# Mutating a minibinder against HypB

Target, the bacterial hydrogenase nickel incorporation protein HypB: MSKKIVLAEKVKGKSKEIADELNRFFREKGIFAVNLIGSPGAGKTSLLEAMAPRLHGRAAVIEGDIQTDHDRQRIEQSGLCACQINTLGACHLDAAMVRKAVNELSLDGVSLVFIENVGNLVCPAGFEIGEDIKVAVVSVTEGEDKPAKYPSAIAKSRAMVVTKLDLLPHVECDVGRMEAYAAAANPSLECFRVCAKTGEGIETFLDWIEEAARSR

Starting binder, 67 residues: RHEEFRREFRGLMEAFERQVRSFTPLQYEEEMEELFAIMMFLYEEYGDEELYREFEELHQKAERLRQ

Folding the sequences together gives this model.
Amino acid sequence: MSKKIVLAEKVKGKSKEIADELNRFFREKGIFAVNLIGSPGAGKTSLLEAMAPRLHGRAAVIEGDIQTDHDRQRIEQSGLCACQINTLGACHLDAAMVRKAVNELSLDGVSLVFIENVGNLVCPAGFEIGEDIKVAVVSVTEGEDKPAKYPSAIAKSRAMVVTKLDLLPHVECDVGRMEAYAAAANPSLECFRVCAKTGEGIETFLDWIEEAARSR
Amino acid sequence: RHEEFRREFRGLMEAFERQVRSFTPLQYEEEMEELFAIMMFLYEEYGDEELYREFEELHQKAERLRQ
Repeated sequence: MSKKIVLAEKVKGKSKEIADELNRFFREKGIFAVNLIGSPGAGKTSLLEAMAPRLHGRAAVIEGDIQTDHDRQRIEQSGLCACQINTLGACHLDAAMVRKAVNELSLDGVSLVFIENVGNLVCPAGFEIGEDIKVAVVSVTEGEDKPAKYPSAIAKSRAMVVTKLDLLPHVECDVGRMEAYAAAANPSLECFRVCAKTGEGIETFLDWIEEAARSR
Repeated sequence: RHEEFRREFRGLMEAFERQVRSFTPLQYEEEMEELFAIMMFLYEEYGDEELYREFEELHQKAERLRQ
């Protein structure tokens, strides 16, 4: 029988305390925070780029890519204010790191913060980092049963965004079946289908985010 | 102690690796989250970069085995 170290519960509790303080800070500033989770190549950065034309001046991005400044540069070239998290060799994103990045951002006029989390679905889903909601980003290239492989991540998300619809002719993926797998894990989950390249579905997704912010 | 926690954590990672193919998706997520929480503690308290890299290697291997 495997025995688990009691410290795991304390670490999760300490991280939650910092996340709750950060979320209160966002709420006091009138900011709605969205944590984008997803595997490598799910399209999180492209999704942000596609949203940028409708978000100028209203949104900031906290970028969790730890290897290069490349994703931050892409986001800024699209017209969004972005801050790269400096992990100094760490390969994870926690609430303390997000808090530090927030202190480096100018939040004047900002009502939305997107956190582009590191590229995996397990650890980011298990931790709060100051967000109001988690959004799972899944591409059609990952296979229709991806949500069934990560039911806890889906259960903890408020929405799933299915990306890269333009690639459907080239992959075996039934988006309706993918959504059905996701619904089995989270019956309350909202689902959006997007193509960042064409802009399909982006306005609908953003409208939903703004409504979620108003009804918070 | 750091060395005691390090030895115990490596044991947990070995046990995880032996069982990963048999986990349901929910069990996989739960077990990996707990390993990660412990790894975060050890990294914050001791700066154990070597152990963190061992954990990351286990995580990547586990993801491949479950494809």

The site on the target spans a lysine-rich N-terminal helix, a loop from Leu88 to Asp94, a hydrophobic patch around Val122 and Phe127, and the stretch from Lys149 to Lys156. All structures and outcomes here come from computation, not from an assay. Each candidate is made from, and compared with, the best design so far, called the parent.

## Pro25→Glu/Glu29→Asp

Binder Pro25 rests on target Lys149 and Pro151. Binder Glu29 lies against target Tyr150, Pro151 and Ser152 and hydrogen-bonds to the backbone of Ser152 and Ala153. Say we introduce Pro25→Glu/Glu29→Asp: gain, loss, or no real change in binding?

Prediction: A large loss, with no reliable bound arrangement. Aspartate may be too short to reach the backbone, though losing proline could also matter.

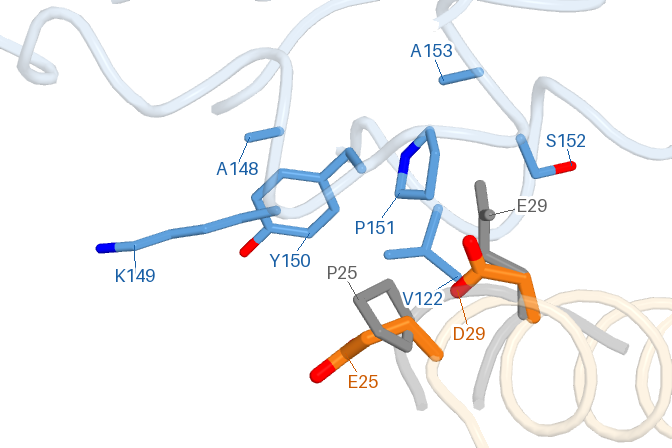
Pro25→Glu/Glu29→Asp near target Lys149 to Ala153, with old side chains gray, new ones orange and target residues blue. Only one of the repeated predictions is pictured each time, with dashes for its possible hydrogen bonds; the text counts only contacts that most of the models share.

## Glu29→Lys/Glu34→Asp

Binder Glu29 bonds to the target backbone, and binder Glu34 forms a salt bridge with target Lys4. Could lysine and aspartate here cost the binder some grip?

Prediction: Yes, the grip loosens greatly, and the binder cannot be placed with confidence. Either the reversed charge or the shortened acid could contribute.

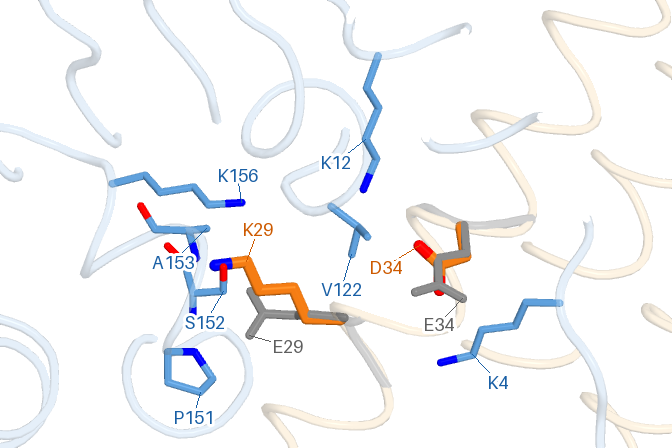
Glu29→Lys/Glu34→Asp laid onto the parent's pose, near target Lys4, Ser152 and Ala153.

## Glu29→His/Tyr43→Phe

Binder Glu29 holds target Ser152 and Ala153, while binder Tyr43 touches target Ala90. What is the expected affinity change with histidine and phenylalanine in their places?

Prediction: A large decrease, leaving the docking uncertain. Histidine probably cannot reproduce the carboxylate's hydrogen bonds, but the two mutations' effects are not separated.

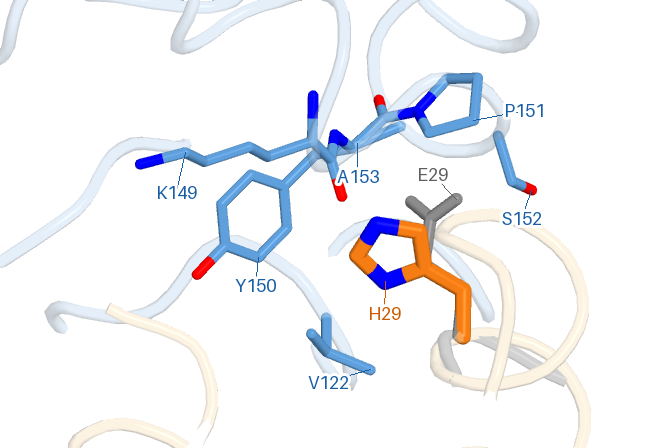
Glu29→His laid onto the parent's pose, beside target Tyr150 to Ala153.

## Leu12→Trp

Leu12, on the binder's first helix, has no consistent contact with the target. Does Leu12→Trp impair binding?

Prediction: No, it improves binding greatly. Tryptophan lies against target Lys3 and Lys4, and binder Glu8 also settles against Lys3. The large ring plausibly spans a gap that leucine cannot, covering the lysines' hydrocarbon stems. This candidate becomes the parent.

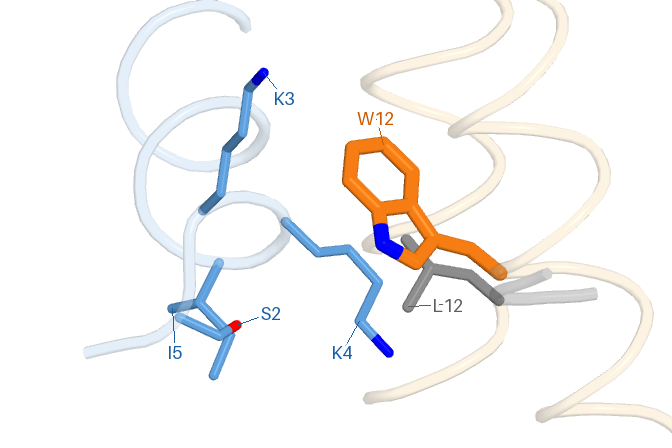
Leu12→Trp beside target Lys3 and Lys4.

## Glu29→Met

Glu29, on the binder's second helix, both packs and hydrogen-bonds around target Ser152. Say we engineer in methionine alone: gain, loss, or no real change?

Prediction: A large loss. Methionine fits against target Tyr150 through Ala153 but makes neither backbone hydrogen bond, suggesting that filling this space is not enough.

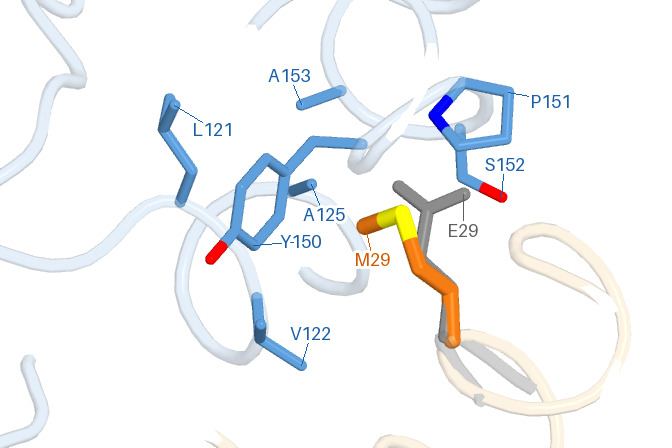
Glu29→Met beside target Val122 and Tyr150 to Ala153.

## Leu26→Tyr

Binder Leu26 only grazes target Pro151 and Ser152. Could Leu26→Tyr weaken the grip?

Prediction: No, the grip stays about as before. Tyrosine packs against both residues, but binder Ala37 and Tyr52 lose contacts elsewhere, perhaps cancelling the benefit. The parent keeps leucine.

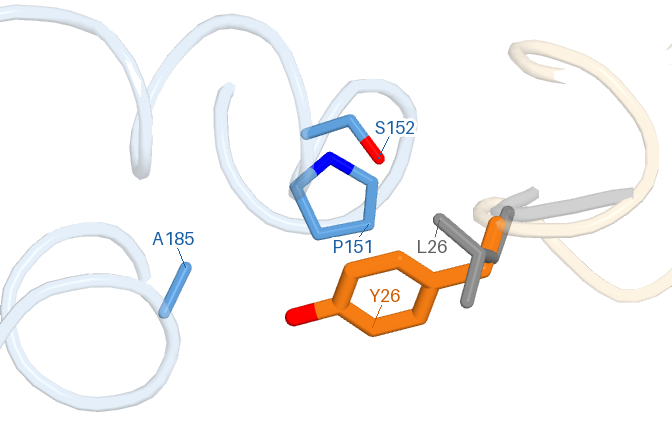
Leu26→Tyr beside target Pro151 and Ser152.

## Phe36→Ile/Met40→Lys/Gln67→His

Binder Phe36 and Met40 both touch target His92 and Phe127, and reach Cys123 and Asp94 respectively. The binder's terminal Gln67 brushes target Lys149. How should affinity change with these three mutations?

Prediction: A large decrease. Ile36 contacts target Cys91, Cys123 and Phe127, and His67 remains peripheral. Lys40 forms a salt bridge with target Asp94 but leaves His92 and Phe127. A charge beside this hydrophobic patch may cost more than the bridge returns, though no mutation is isolated.

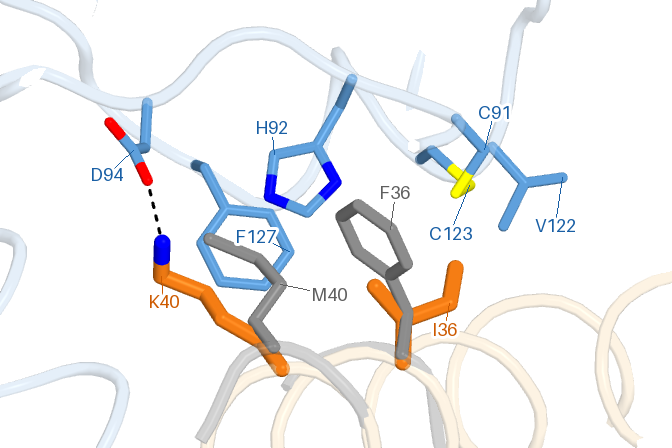
Phe36→Ile/Met40→Lys near target His92, Asp94 and Phe127.

## Tyr28→His/Tyr43→Phe

Binder Tyr28 leans on target Val122. In this parent, binder Tyr43 touches target Ala90 and hydrogen-bonds to the backbone of Leu88. Does Tyr28→His/Tyr43→Phe impair binding?

Prediction: Yes, binding is impaired. Neither new residue keeps a stable target contact. The smaller ring at 28 and the missing hydroxyl at 43 are both plausible causes.

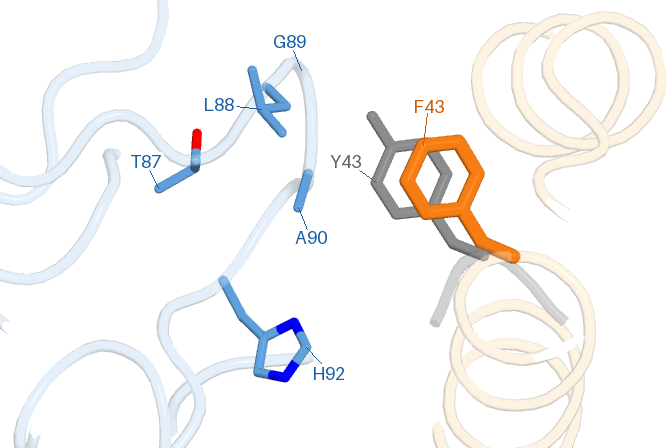
Tyr43→Phe beside target Leu88 to Ala90.

## Tyr28→Ser/Glu56→Met/Gln67→Tyr

Binder Tyr28 and Glu56 meet target Val122 and Cys91 respectively, and binder Gln67 skims target Lys149. Say we make all three mutations: gain, loss, or no real change?

Prediction: A large loss. No dependable complex emerges, so the contacts cannot show which mutation is responsible.

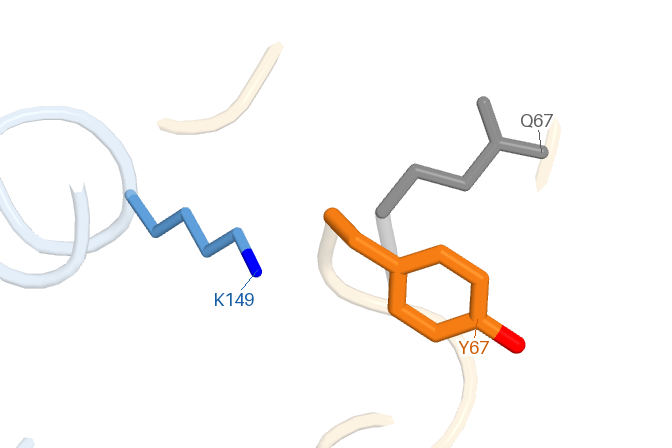
Gln67→Tyr beside target Lys149.

## Glu29→Val

Binder Glu29 reaches the backbone of target Ser152 and Ala153. Could valine here cost some grip?

Prediction: Yes, the grip loosens sharply, and the binder's position becomes uncertain. Valine's short, nonpolar side chain cannot accept hydrogen bonds, which is the likely reason.

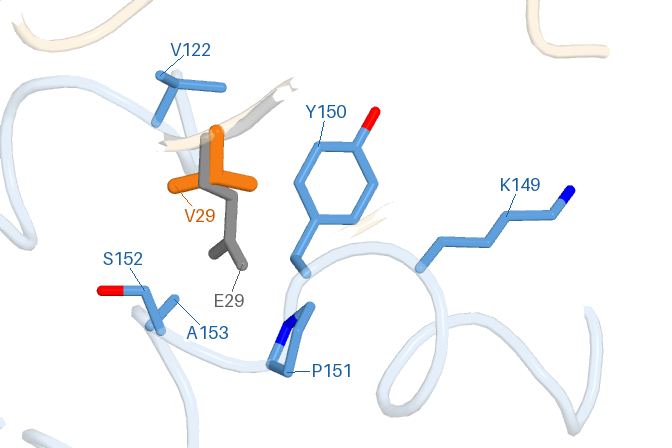
Glu29→Val near target Pro151, Ser152 and Ala153.

## Glu8→Ile/Trp12→Phe/Glu29→Trp

Binder Glu8 pairs with target Lys3, binder Trp12 covers target Lys3 and Lys4, and binder Glu29 makes its backbone bonds. What affinity change is expected for this triple mutant?

Prediction: A large decrease, without a trustworthy pose. Removing two acids and shrinking the ring at 12 probably weakens two regions of the interface at once.

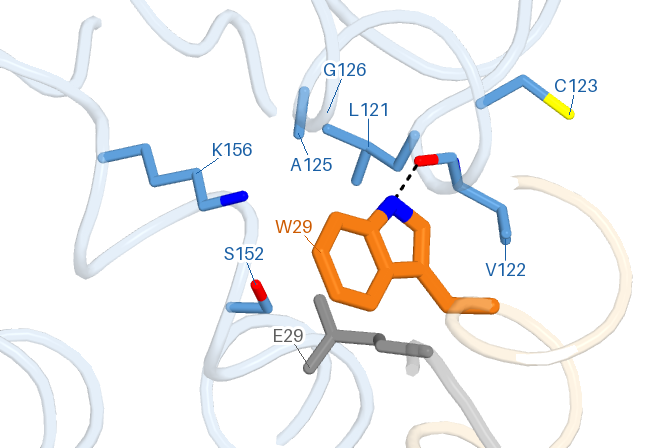
Glu29→Trp near target Val122, Ser152 and Lys156.

## Glu29→Ala

Alanine trims binder Glu29, which lies along target Tyr150 to Ala153, to a methyl group. Does this impair binding?

Prediction: Yes, severely. Ala29 makes only glancing contact with target Val122 and Ser152. Since alanine, valine and methionine each fail alone, the missing carboxylate is a likelier explanation than size.

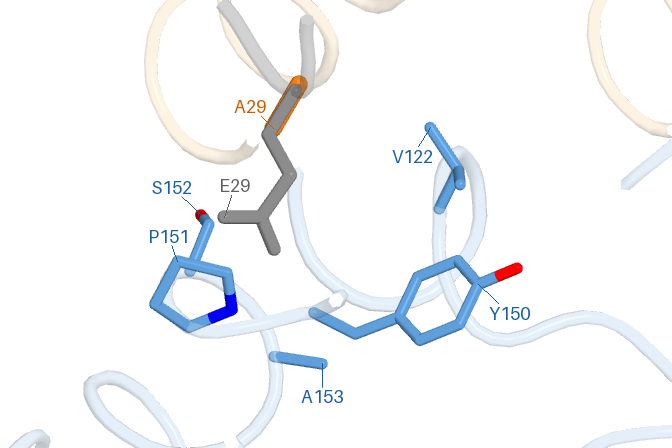
Glu29→Ala near target Val122 and Ser152.

## Glu8→Phe

Glu8, on the binder's first helix, packs against target Lys3 and forms a salt bridge with it. Say we substitute phenylalanine: gain, loss, or no real change?

Prediction: Loss. The ring hardly reaches Lys3, and binder Tyr52 loses a hydrogen bond to target His92. The broken charge pair is the most direct explanation.

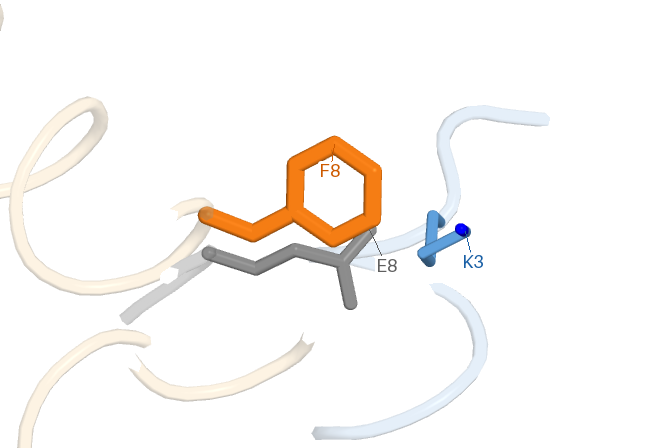
Glu8→Phe beside target Lys3.

## Phe36→Ala/Tyr52→Asn

Binder Phe36 sits against target His92, Cys123 and Phe127. Tyr52, on the binder's third helix, lies along target Ala90 to His92, hydrogen-bonding to Cys91 and His92. Could replacing both rings loosen the grip?

Prediction: No, the grip tightens. Ala36 touches target Cys123, and Asn52 bonds to the backbone of target Gly89. Binder Met40, Tyr43 and Phe55 find new contacts with target Met97, Leu88 and Cys91 respectively. Smaller side chains may let the loop seat differently, though neither mutation can be credited alone. Both carry forward.

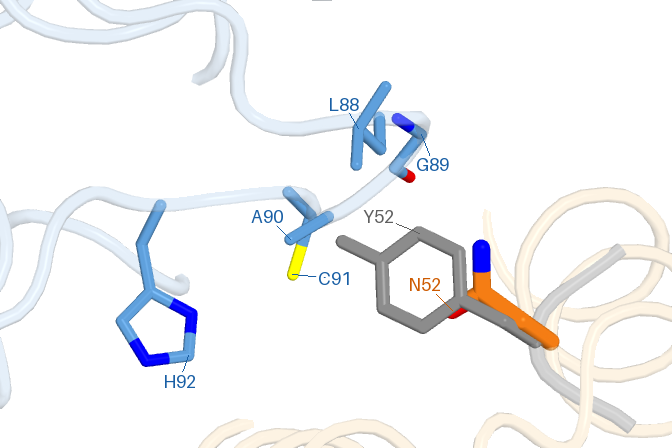
Tyr52→Asn beside target Leu88 to His92.

## Glu33→Gln/Glu44→Lys/His59→Arg

Binder Glu33 forms salt bridges with target Lys12 and Lys156. Binder Glu44 sits near the like charge of target Asp94, and binder His59 touches target Asn120. What affinity change is expected from these three mutations?

Prediction: An increase. Gln33 trades its bridges for a hydrogen bond to the backbone of target Val122, Lys44 pairs with target Asp94, and Arg59 contacts target Cys91 and Asn120. Turning repulsion into attraction plausibly helps, but the credit is unresolved. All three join the parent.

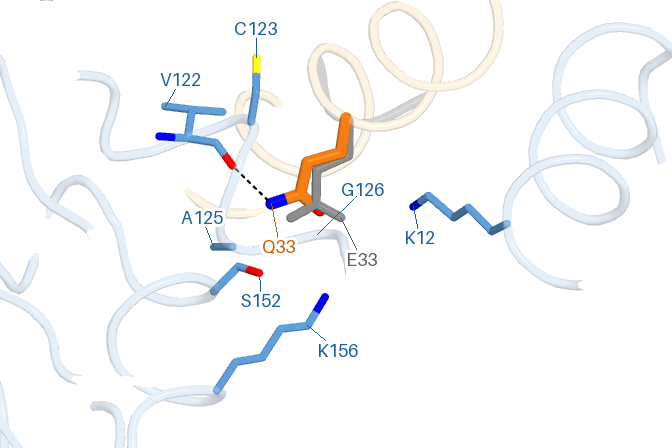
Glu33→Gln near target Lys12, Val122, Gly126 and Lys156.

## Glu8→Asp/Glu34→Thr

Binder Glu8 and Glu34 form salt bridges with target Lys3 and Lys4 respectively, and Glu34 also touches target Ala8. Does Glu8→Asp/Glu34→Thr impair binding?

Prediction: No; binding is left about intact. Asp8 keeps its bridge, while Thr34 simply packs against Lys4, suggesting that the charge at 34 is dispensable here. The parent is unchanged.

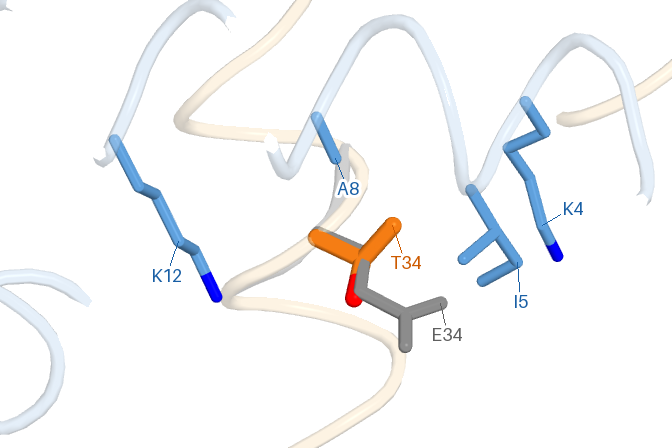
Glu34→Thr near target Lys4 and Ala8.

## Glu17→Asp/Glu29→Met/Tyr43→Leu

Binder Glu17 has no lasting target contact, Glu29 retains its backbone bonds, and Tyr43 rests on target Leu88. Say we introduce these three mutations: gain, loss, or no real change?

Prediction: A large loss, with no convincing placement of the binder. This fits the earlier result for Glu29→Met alone, although the other mutations may contribute.

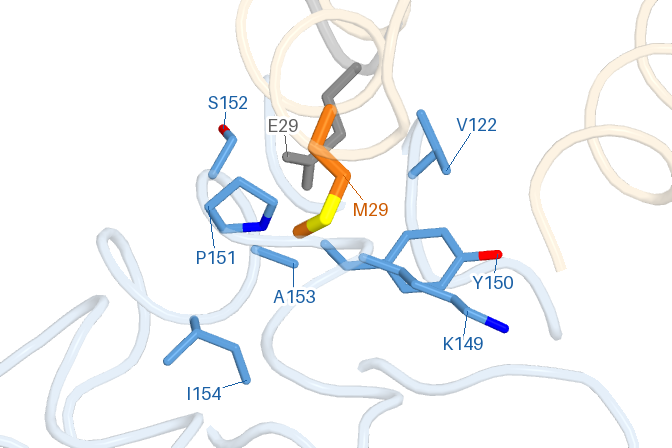
Glu29→Met laid onto the parent's pose, near target Tyr150 to Ala153.

## What does this target want from a binder?

The best design carries Leu12→Trp/Glu33→Gln/Phe36→Ala/Glu44→Lys/Tyr52→Asn/His59→Arg and is predicted to bind far better than the start, with a confidently modelled interface.

Final sequence: RHEEFRREFRGWMEAFERQVRSFTPLQYEEEMQELAAIMMFLYKEYGDEELNREFEELRQKAERLRQ

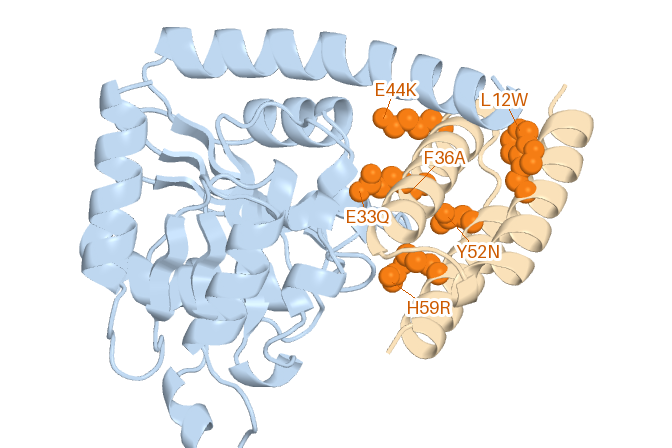
The final complex, with the target pale blue, the binder pale orange and side chains that differ from the start as orange spheres.

Above all, the predictions favor glutamate at binder position 29. Its carboxylate probably accepts hydrogen bonds from the backbone amides of target Ser152 and Ala153, exposed at the start of a helix. Every candidate that replaces it fares far worse.

Facing target Lys3 and Lys4, the predictions favor tryptophan at binder position 12 and an acid at 8. Near the target's loop and hydrophobic patch, they favor the binder's small Ala36 and Asn52 as a pair, with Met40, Tyr43 and Phe55 supplying packing. They also favor binder Gln33, Lys44 and Arg59 as a set, which puts a positive charge opposite target Asp94.

The changes to avoid are those that give up the carboxylate at 29 or put a hydrophobic residue at 8. Less certainly, because they occur only in combinations, the predictions also disfavor lysine at 40 and replacing the binder's tyrosines at 28 and 43.